# Designing a minibinder against CheW

The target is the chemotaxis protein CheW from Stenotrophomonas.

Target sequence: MTVPLPYDPFLQASSEPLLELVIVRVGCDLFGVDVESAVEIRGPETLTRTRDRQFVVSIRGQDVPVVDLGLITGGDAVGTGCPAMLLVQSAVQLFALAVDEVLVIESLSAWRAEPAAHSDRFAELCPQGVQLGNGKRVAVIDPGRALSIQQRLEIDSG

Starting minibinder, 63 residues: PLLIPKTEEEADALYRFLREEYGDDFDVELIMENGRRMIRLNGDVPEEVYEKFPRVIIYYNYR

Here is the predicted structure of the unmutated complex.
Amino acid sequence: MTVPLPYDPFLQASSEPLLELVIVRVGCDLFGVDVESAVEIRGPETLTRTRDRQFVVSIRGQDVPVVDLGLITGGDAVGTGCPAMLLVQSAVQLFALAVDEVLVIESLSAWRAEPAAHSDRFAELCPQGVQLGNGKRVAVIDPGRALSIQQRLEIDSG
Amino acid sequence: PLLIPKTEEEADALYRFLREEYGDDFDVELIMENGRRMIRLNGDVPEEVYEKFPRVIIYYNYR
């Protein structure tokens, strides 16, 4: 052999995509948000209600619609005394996800997305979940669905 | 605030930019948490950061 092969098959393999999630909490429940959708972490914040009973938060002169994660998961609303929020960029708009706490960014190199069961109480909000290295399951929020659920709840309460 | 770049390249570029803006003092600190480079900034986030590094996550009330 006069010339060694210059490549490493392991370097050519990308069968294990890296998944990075911002982990947030409402009550006793943990949820993940894809780090690529995350823009900003703020809190504590006081929310402002529009005349249409929508909550907004003012970020550098821009009113950003609020999605209350406690409310859209069917639990207790985080409410107007929001201790933390994660600004999330969906395909259609920027919104502020109101949560009880923003915890940590988890990096998962050997993960598998698991579709939500039809009967899962978070199935609409979180079409997929992942299992962490410690065995705990984290439901992954779909930002567009989060917006849609909030908007539906605002109409129904009106 | 804590600045959380999404890639190593972004972290390096952001750190160099901030060091140029603040010089060599300790107002800008590179830290490592959970295997991720982050930048602690003592003071207000410069407007240029919002413009030049729009993908960097900004954590305002980090202690």

All structures and outcomes here are computed predictions, and none has been confirmed by experiment.

## I57M

Problem: Binder I57, on strand 4, rests against target A38, V39 and I41. What happens with the longer, more flexible side chain of I57M?

Solution: Predicted affinity falls, so the starting design remains the incumbent, the best so far. M57 keeps those contacts and also reaches target V22 and I105. Reach may matter less than shape, since branched isoleucine suits a strand and loses less freedom on packing.

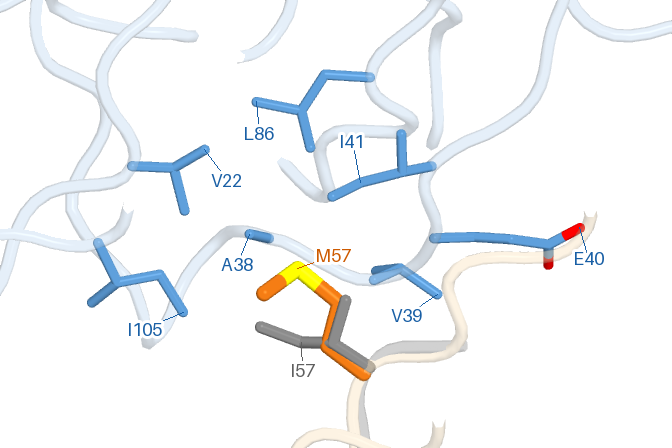
I57M, with the old side chain gray, the new one orange, and target V22, A38, V39, E40, I41, L86 and I105 blue. In every panel, a dashed line is a polar contact in that particular model; the text goes by what most predictions agree on, which may be fewer bonds.

## R36K, V56S, I57Q and I58E

Problem: Binder R36 forms a salt bridge with target E20 and touches I105. Binder V56 grazes target V39, I57 packs beside it, and I58 makes backbone hydrogen bonds with target V39 and I41. How do R36K, V56S, I57Q and I58E fare together?

Solution: Predicted affinity is far lower, and the binder cannot be placed reliably. Three polar replacements may unsettle the pairing of strand 4 with the target, though no single change can be blamed.

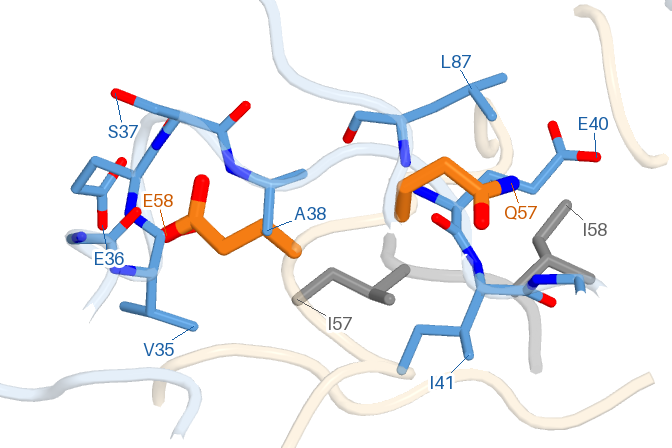
I58E and I57Q laid onto the earlier design's pose, with target D34, V35, E36, S37, A38, E40, I41, R42, M85 and L87.

## Y60H

Problem: Binder Y60, in the loop after strand 4, lies against target E40 and R42, hydrogen-bonds to target R60 and pairs its backbone with I41. What does Y60H do?

Solution: The change is predicted to boost binding and joins the incumbent. H60 keeps the backbone pairing, gives up target R42 and R60, and hydrogen-bonds to E40. Binder N34 also gains a hydrogen bond to the backbone of target I105. The smaller polar ring plausibly makes a better partner for the E40 carboxylate.

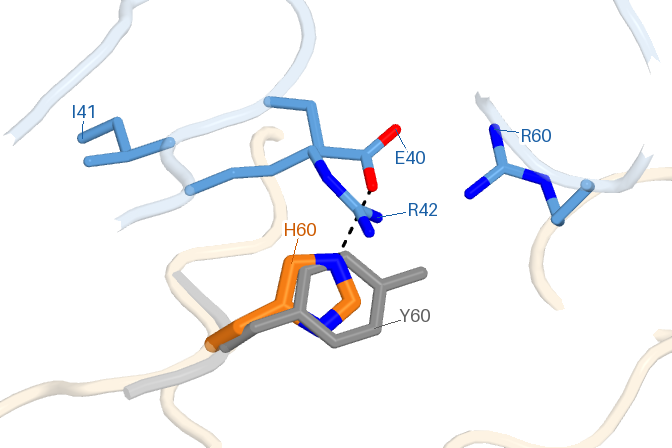
Y60H with target E40, I41, R42 and R60.

## N34L, Y50W, Y59I and N61Y

Problem: Binder loop residues N34 and N61 hydrogen-bond to the target backbone at I105 and G43, respectively. Binder Y50 leans on target R60, and binder Y59 on target I41. What follows from N34L, Y50W, Y59I and N61Y?

Solution: The set is predicted to be very damaging and is dropped. No dependable bound arrangement emerges. Losing both asparagine amides could contribute, but the four effects cannot be separated.

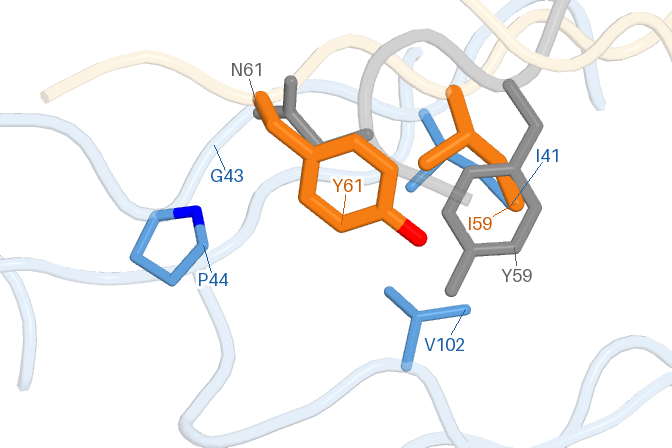
N61Y and Y59I with target I41, G43, P44 and V102.

## Y59L

Problem: On strand 4, binder Y59 sits against target I41. How does Y59L, an aliphatic side chain for an aromatic one, compare?

Solution: Predicted affinity falls sharply, and the incumbent stands. L59 still meets I41, but binder N34 and N61 lose their hydrogen bonds to the target backbone. This suggests a shift in how the whole binder sits.

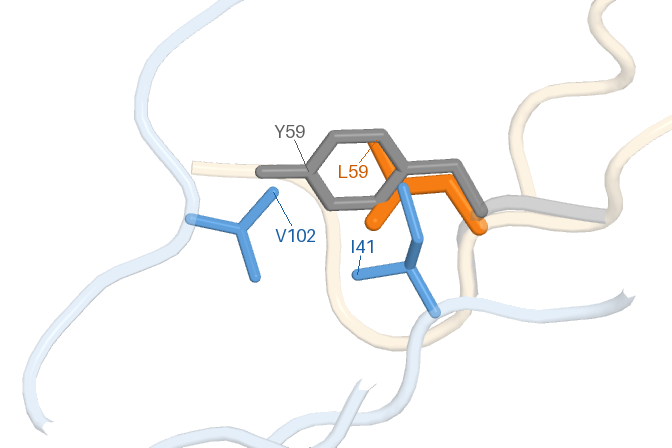
Y59L with target I41 and V102.

## Y59D

Problem: Y59D replaces the same binder tyrosine, the neighbor of target I41, with a short acid. Which way does the prediction move?

Solution: Predicted affinity rises, and D59 is carried forward. It still touches I41, while binder N61 gains packing against target R42 and binder K6 loses packing against target V35. Given the leucine result, hydrophobicity does not seem to be the deciding property here. The contacts do not fully explain the preference for aspartate.

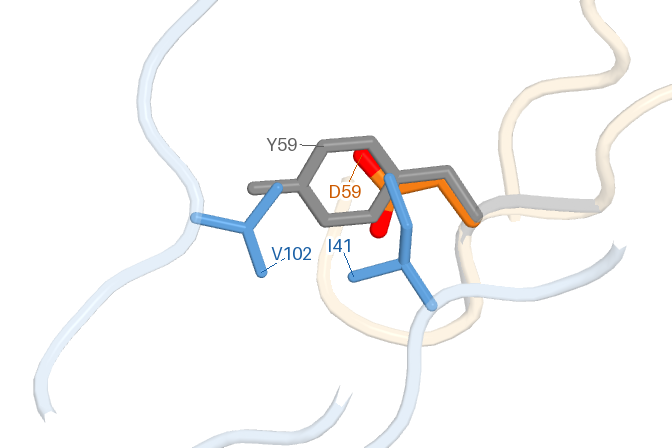
Y59D with target I41 and V102.

## E33K

Problem: Binder E33, on strand 2, has no lasting contact with the target. Does reversing its charge with E33K matter?

Solution: The change is predicted to be tolerated, with no clear gain, so the incumbent keeps E33. K33 finds no steady partner either, which probably explains the indifference.

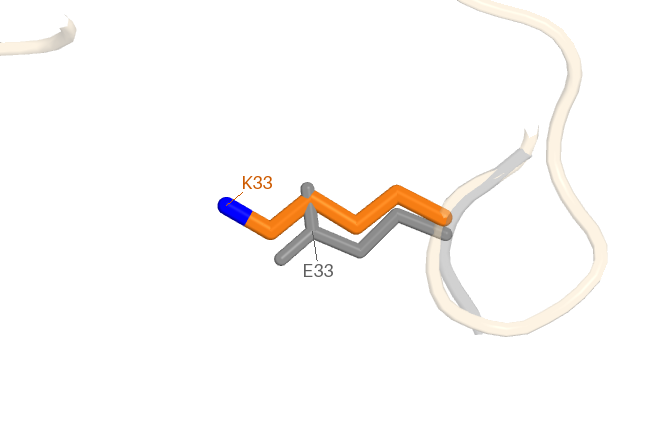
E33K, with no target residue close enough to draw.

## V56W

Problem: Binder V56, in the loop before strand 4, only brushes target V39. What comes of the much larger ring of V56W?

Solution: Predicted affinity is much lower, and valine stays. The binder's placement becomes uncertain, so new contacts cannot be read. Tryptophan may be too bulky for the way this loop leads into the strand.

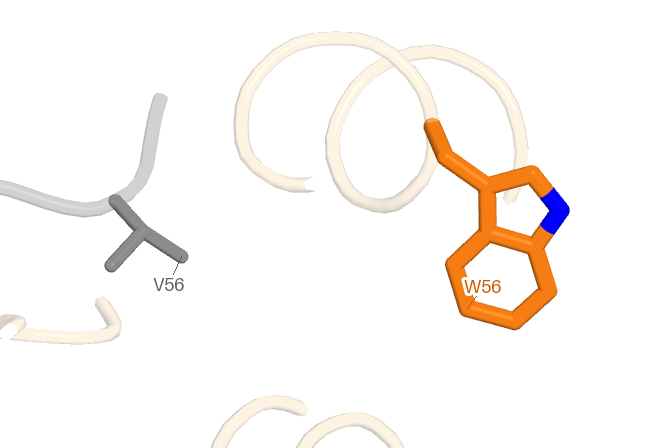
V56W laid onto the earlier design's pose, with no target residue close enough to draw.

## R36E

Problem: From strand 3, binder R36 makes a salt bridge with target E20. What is the effect of the charge reversal R36E?

Solution: It is predicted to diminish binding and is not kept. E36 puts a negative charge near the equally negative E20, and binder N61 loses its packing against target R42. Trading attraction for repulsion is the likely cost.

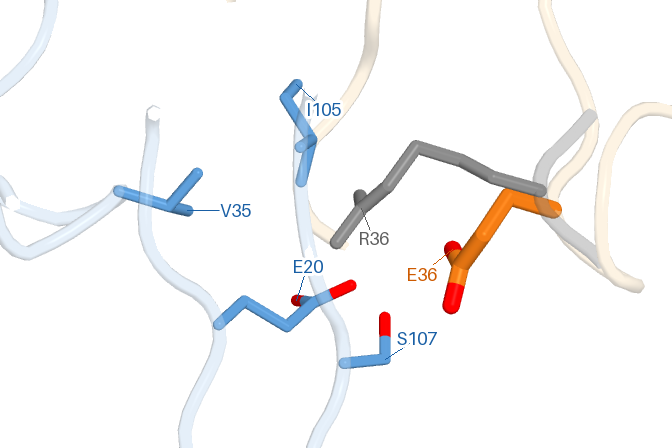
R36E with target E20, V35, I105 and S107.

## I57A

Problem: Binder I57 still nestles against target A38, V39 and I41. What if I57A trims it to a methyl group?

Solution: Predicted affinity is lower, and the incumbent is unchanged. A57 touches only V39, although binder K6 regains its packing against target V35. Since methionine also loses ground, this spot appears to favor the size and shape of isoleucine.

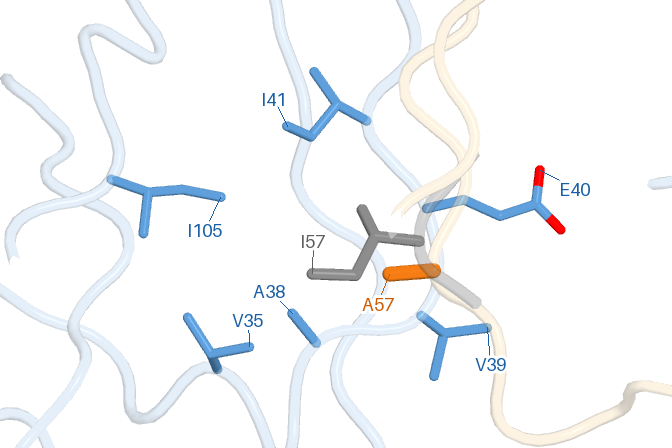
I57A with target V35, A38, V39, E40, I41 and I105.

## I4L, R36M, E47R and N61Y

Problem: Binder I4, on strand 1, contacts target I105, and binder R36 pairs with target E20. Binder E47, on helix 2, has no regular partner, while N61 touches target R42 and hydrogen-bonds to the G43 backbone. How does a design with I4L, R36M, E47R and N61Y compare?

Solution: Predicted affinity falls steeply, and the design is set aside. L4 scarcely reaches I105, M36 touches I105 but cannot form the salt bridge, and R47 stays unengaged. Y61 lies against target G43 and P44 without the hydrogen bond. Several losses probably add up, in unknown proportions.

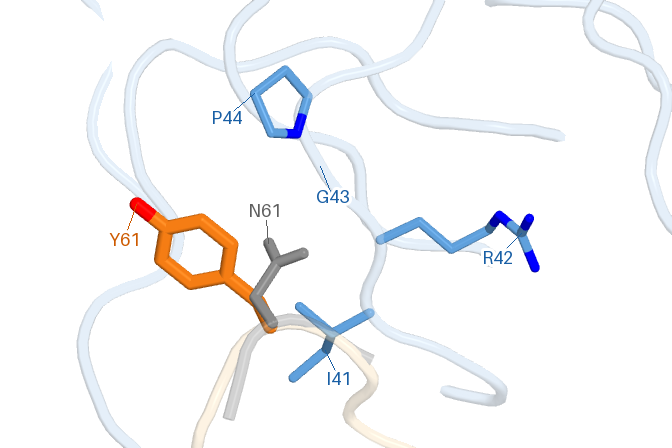
N61Y with target I41, R42, G43 and P44.

## K52R

Problem: Binder K52, on helix 2, makes no consistent target contact. What does K52R, which preserves the positive charge, bring?

Solution: Predicted affinity is about the same, and the incumbent stays. R52 does not engage the target either, so the interface presumably feels little of the swap.

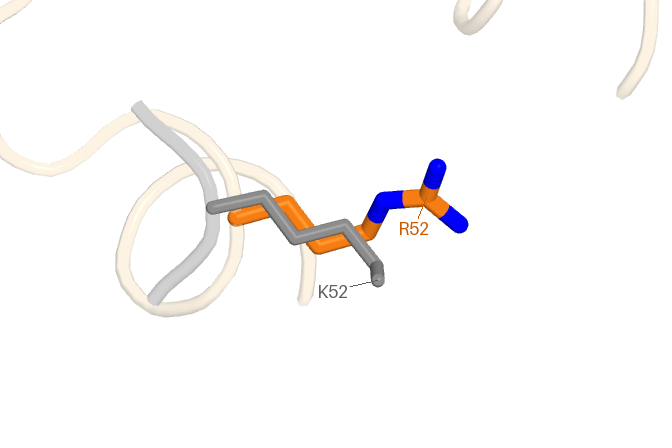
K52R, with no target residue near enough to show.

## Y50E

Problem: Binder Y50, on helix 2, lies against target R60. How does Y50E, an acid in place of the ring, fare beside that arginine?

Solution: The change is predicted to be damaging, and tyrosine is retained. E50 makes no stable target contact despite its complementary charge. The broad ring apparently gives R60 a packing surface that glutamate cannot supply.

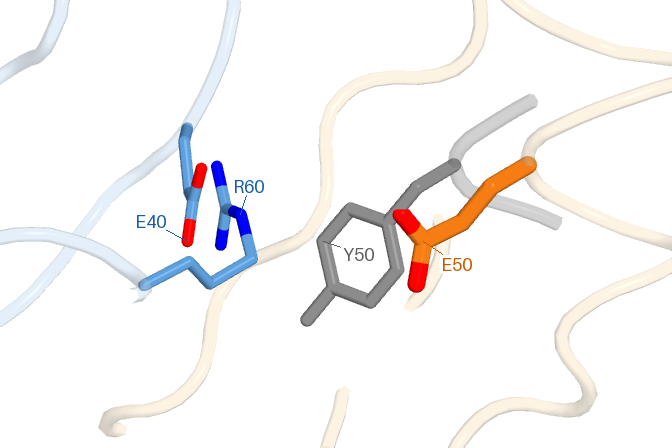
Y50E with target E40 and R60.

## N34Y, R55E, H60I and N61Y

Problem: Among the binder's loops, N34 now just skims target V104 and I105, and R55 forms a salt bridge with target E36. Binder H60 hydrogen-bonds to target E40 and I41, and binder N61 engages target R42 and G43. What do N34Y, R55E, H60I and N61Y do together?

Solution: They are predicted to diminish binding greatly, and none is kept. There is no trustworthy placement to inspect. Repulsion from target E36 and lost side-chain hydrogen bonds are plausible causes, but this design isolates neither.

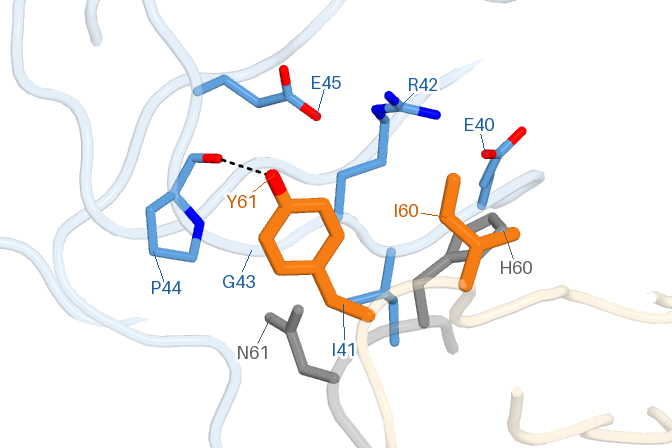
N61Y and H60I with target E40, I41, R42, G43, P44 and E45.

## L3F, A11F, N42S and K52R

Problem: Binder L3 on strand 1, A11 on helix 1, N42 in a loop and K52 on helix 2 all lack steady target contacts. What results from L3F, A11F, N42S and K52R?

Solution: The combination is predicted to be advantageous and becomes the incumbent. None of the new residues holds on to the target, yet binder H60 gains a hydrogen bond to target R42. An indirect adjustment of the binder's fold is possible. K52R alone makes little difference, but the source of the gain remains unresolved.

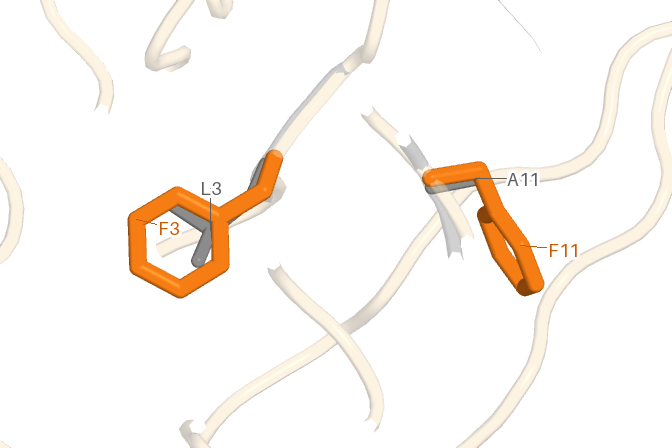
L3F and A11F, with no target residue close enough to draw.

## Y50D

Problem: Binder Y50 continues to rest on target R60. What happens when Y50D puts a short acid there?

Solution: Predicted affinity is far lower, so the incumbent holds. The complex has no reliable arrangement. As with glutamate, losing the ring probably costs the packing against R60, and aspartate may also weaken helix 2.

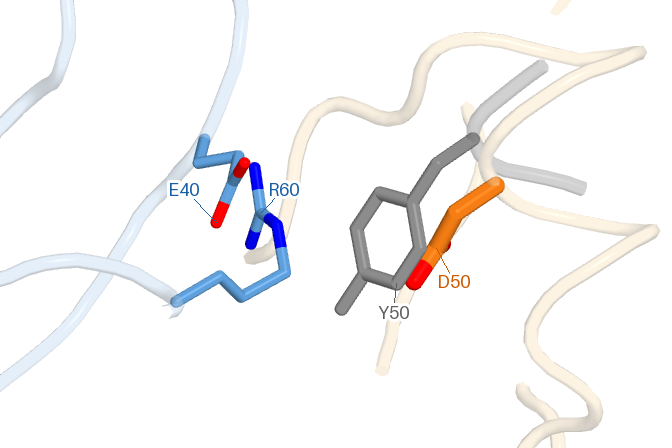
Y50D laid onto the earlier design's pose, with target E40 and R60.

## The final design and what CheW asks of a binder

The best design carries Y60H, Y59D and the group L3F, A11F, N42S and K52R. Its predicted affinity is far higher than that of the start, and its interface is modelled with confidence.

Final sequence: PLFIPKTEEEFDALYRFLREEYGDDFDVELIMENGRRMIRLSGDVPEEVYERFPRVIIDHNYR

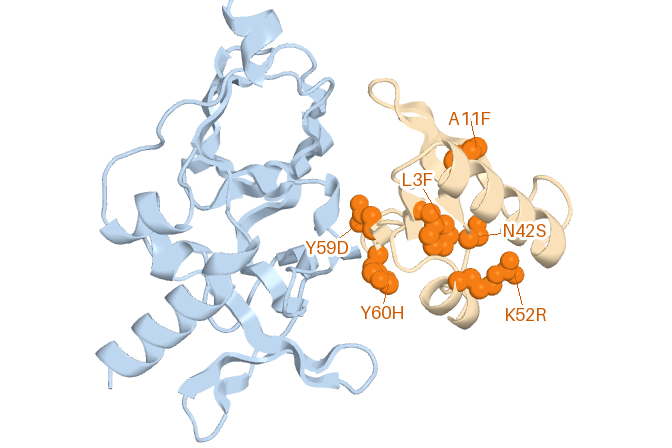
The whole final complex, with the target pale blue, the binder pale orange and the side chains that differ from the start as orange spheres.

The predictions favor a binder that pairs with the target's strand, through backbone hydrogen bonds from binder I58 to target V39 and I41 and from binder H60 to I41. Along this stretch of the binder, they prefer isoleucine at 57 to methionine or alanine, and aspartate at 59 to tyrosine or, especially, leucine. Histidine at 60 hydrogen-bonds to both target E40 and R42. Asparagine at 61 bonds to the target's G43 backbone, though it is never changed alone.

Around that core, the predictions favor an aromatic ring at binder position 50 against target R60, and a positive side chain at binder position 36 opposite target E20. Binder I4 covers target I105, binder K6 bonds to the backbone of target V35, E36 and A38, and binder R55 pairs with target E36, although no design isolates their contributions.

The changes to avoid, by these predictions, are acids at binder positions 36 and 50, tryptophan at 56, and replacing several interface residues at once.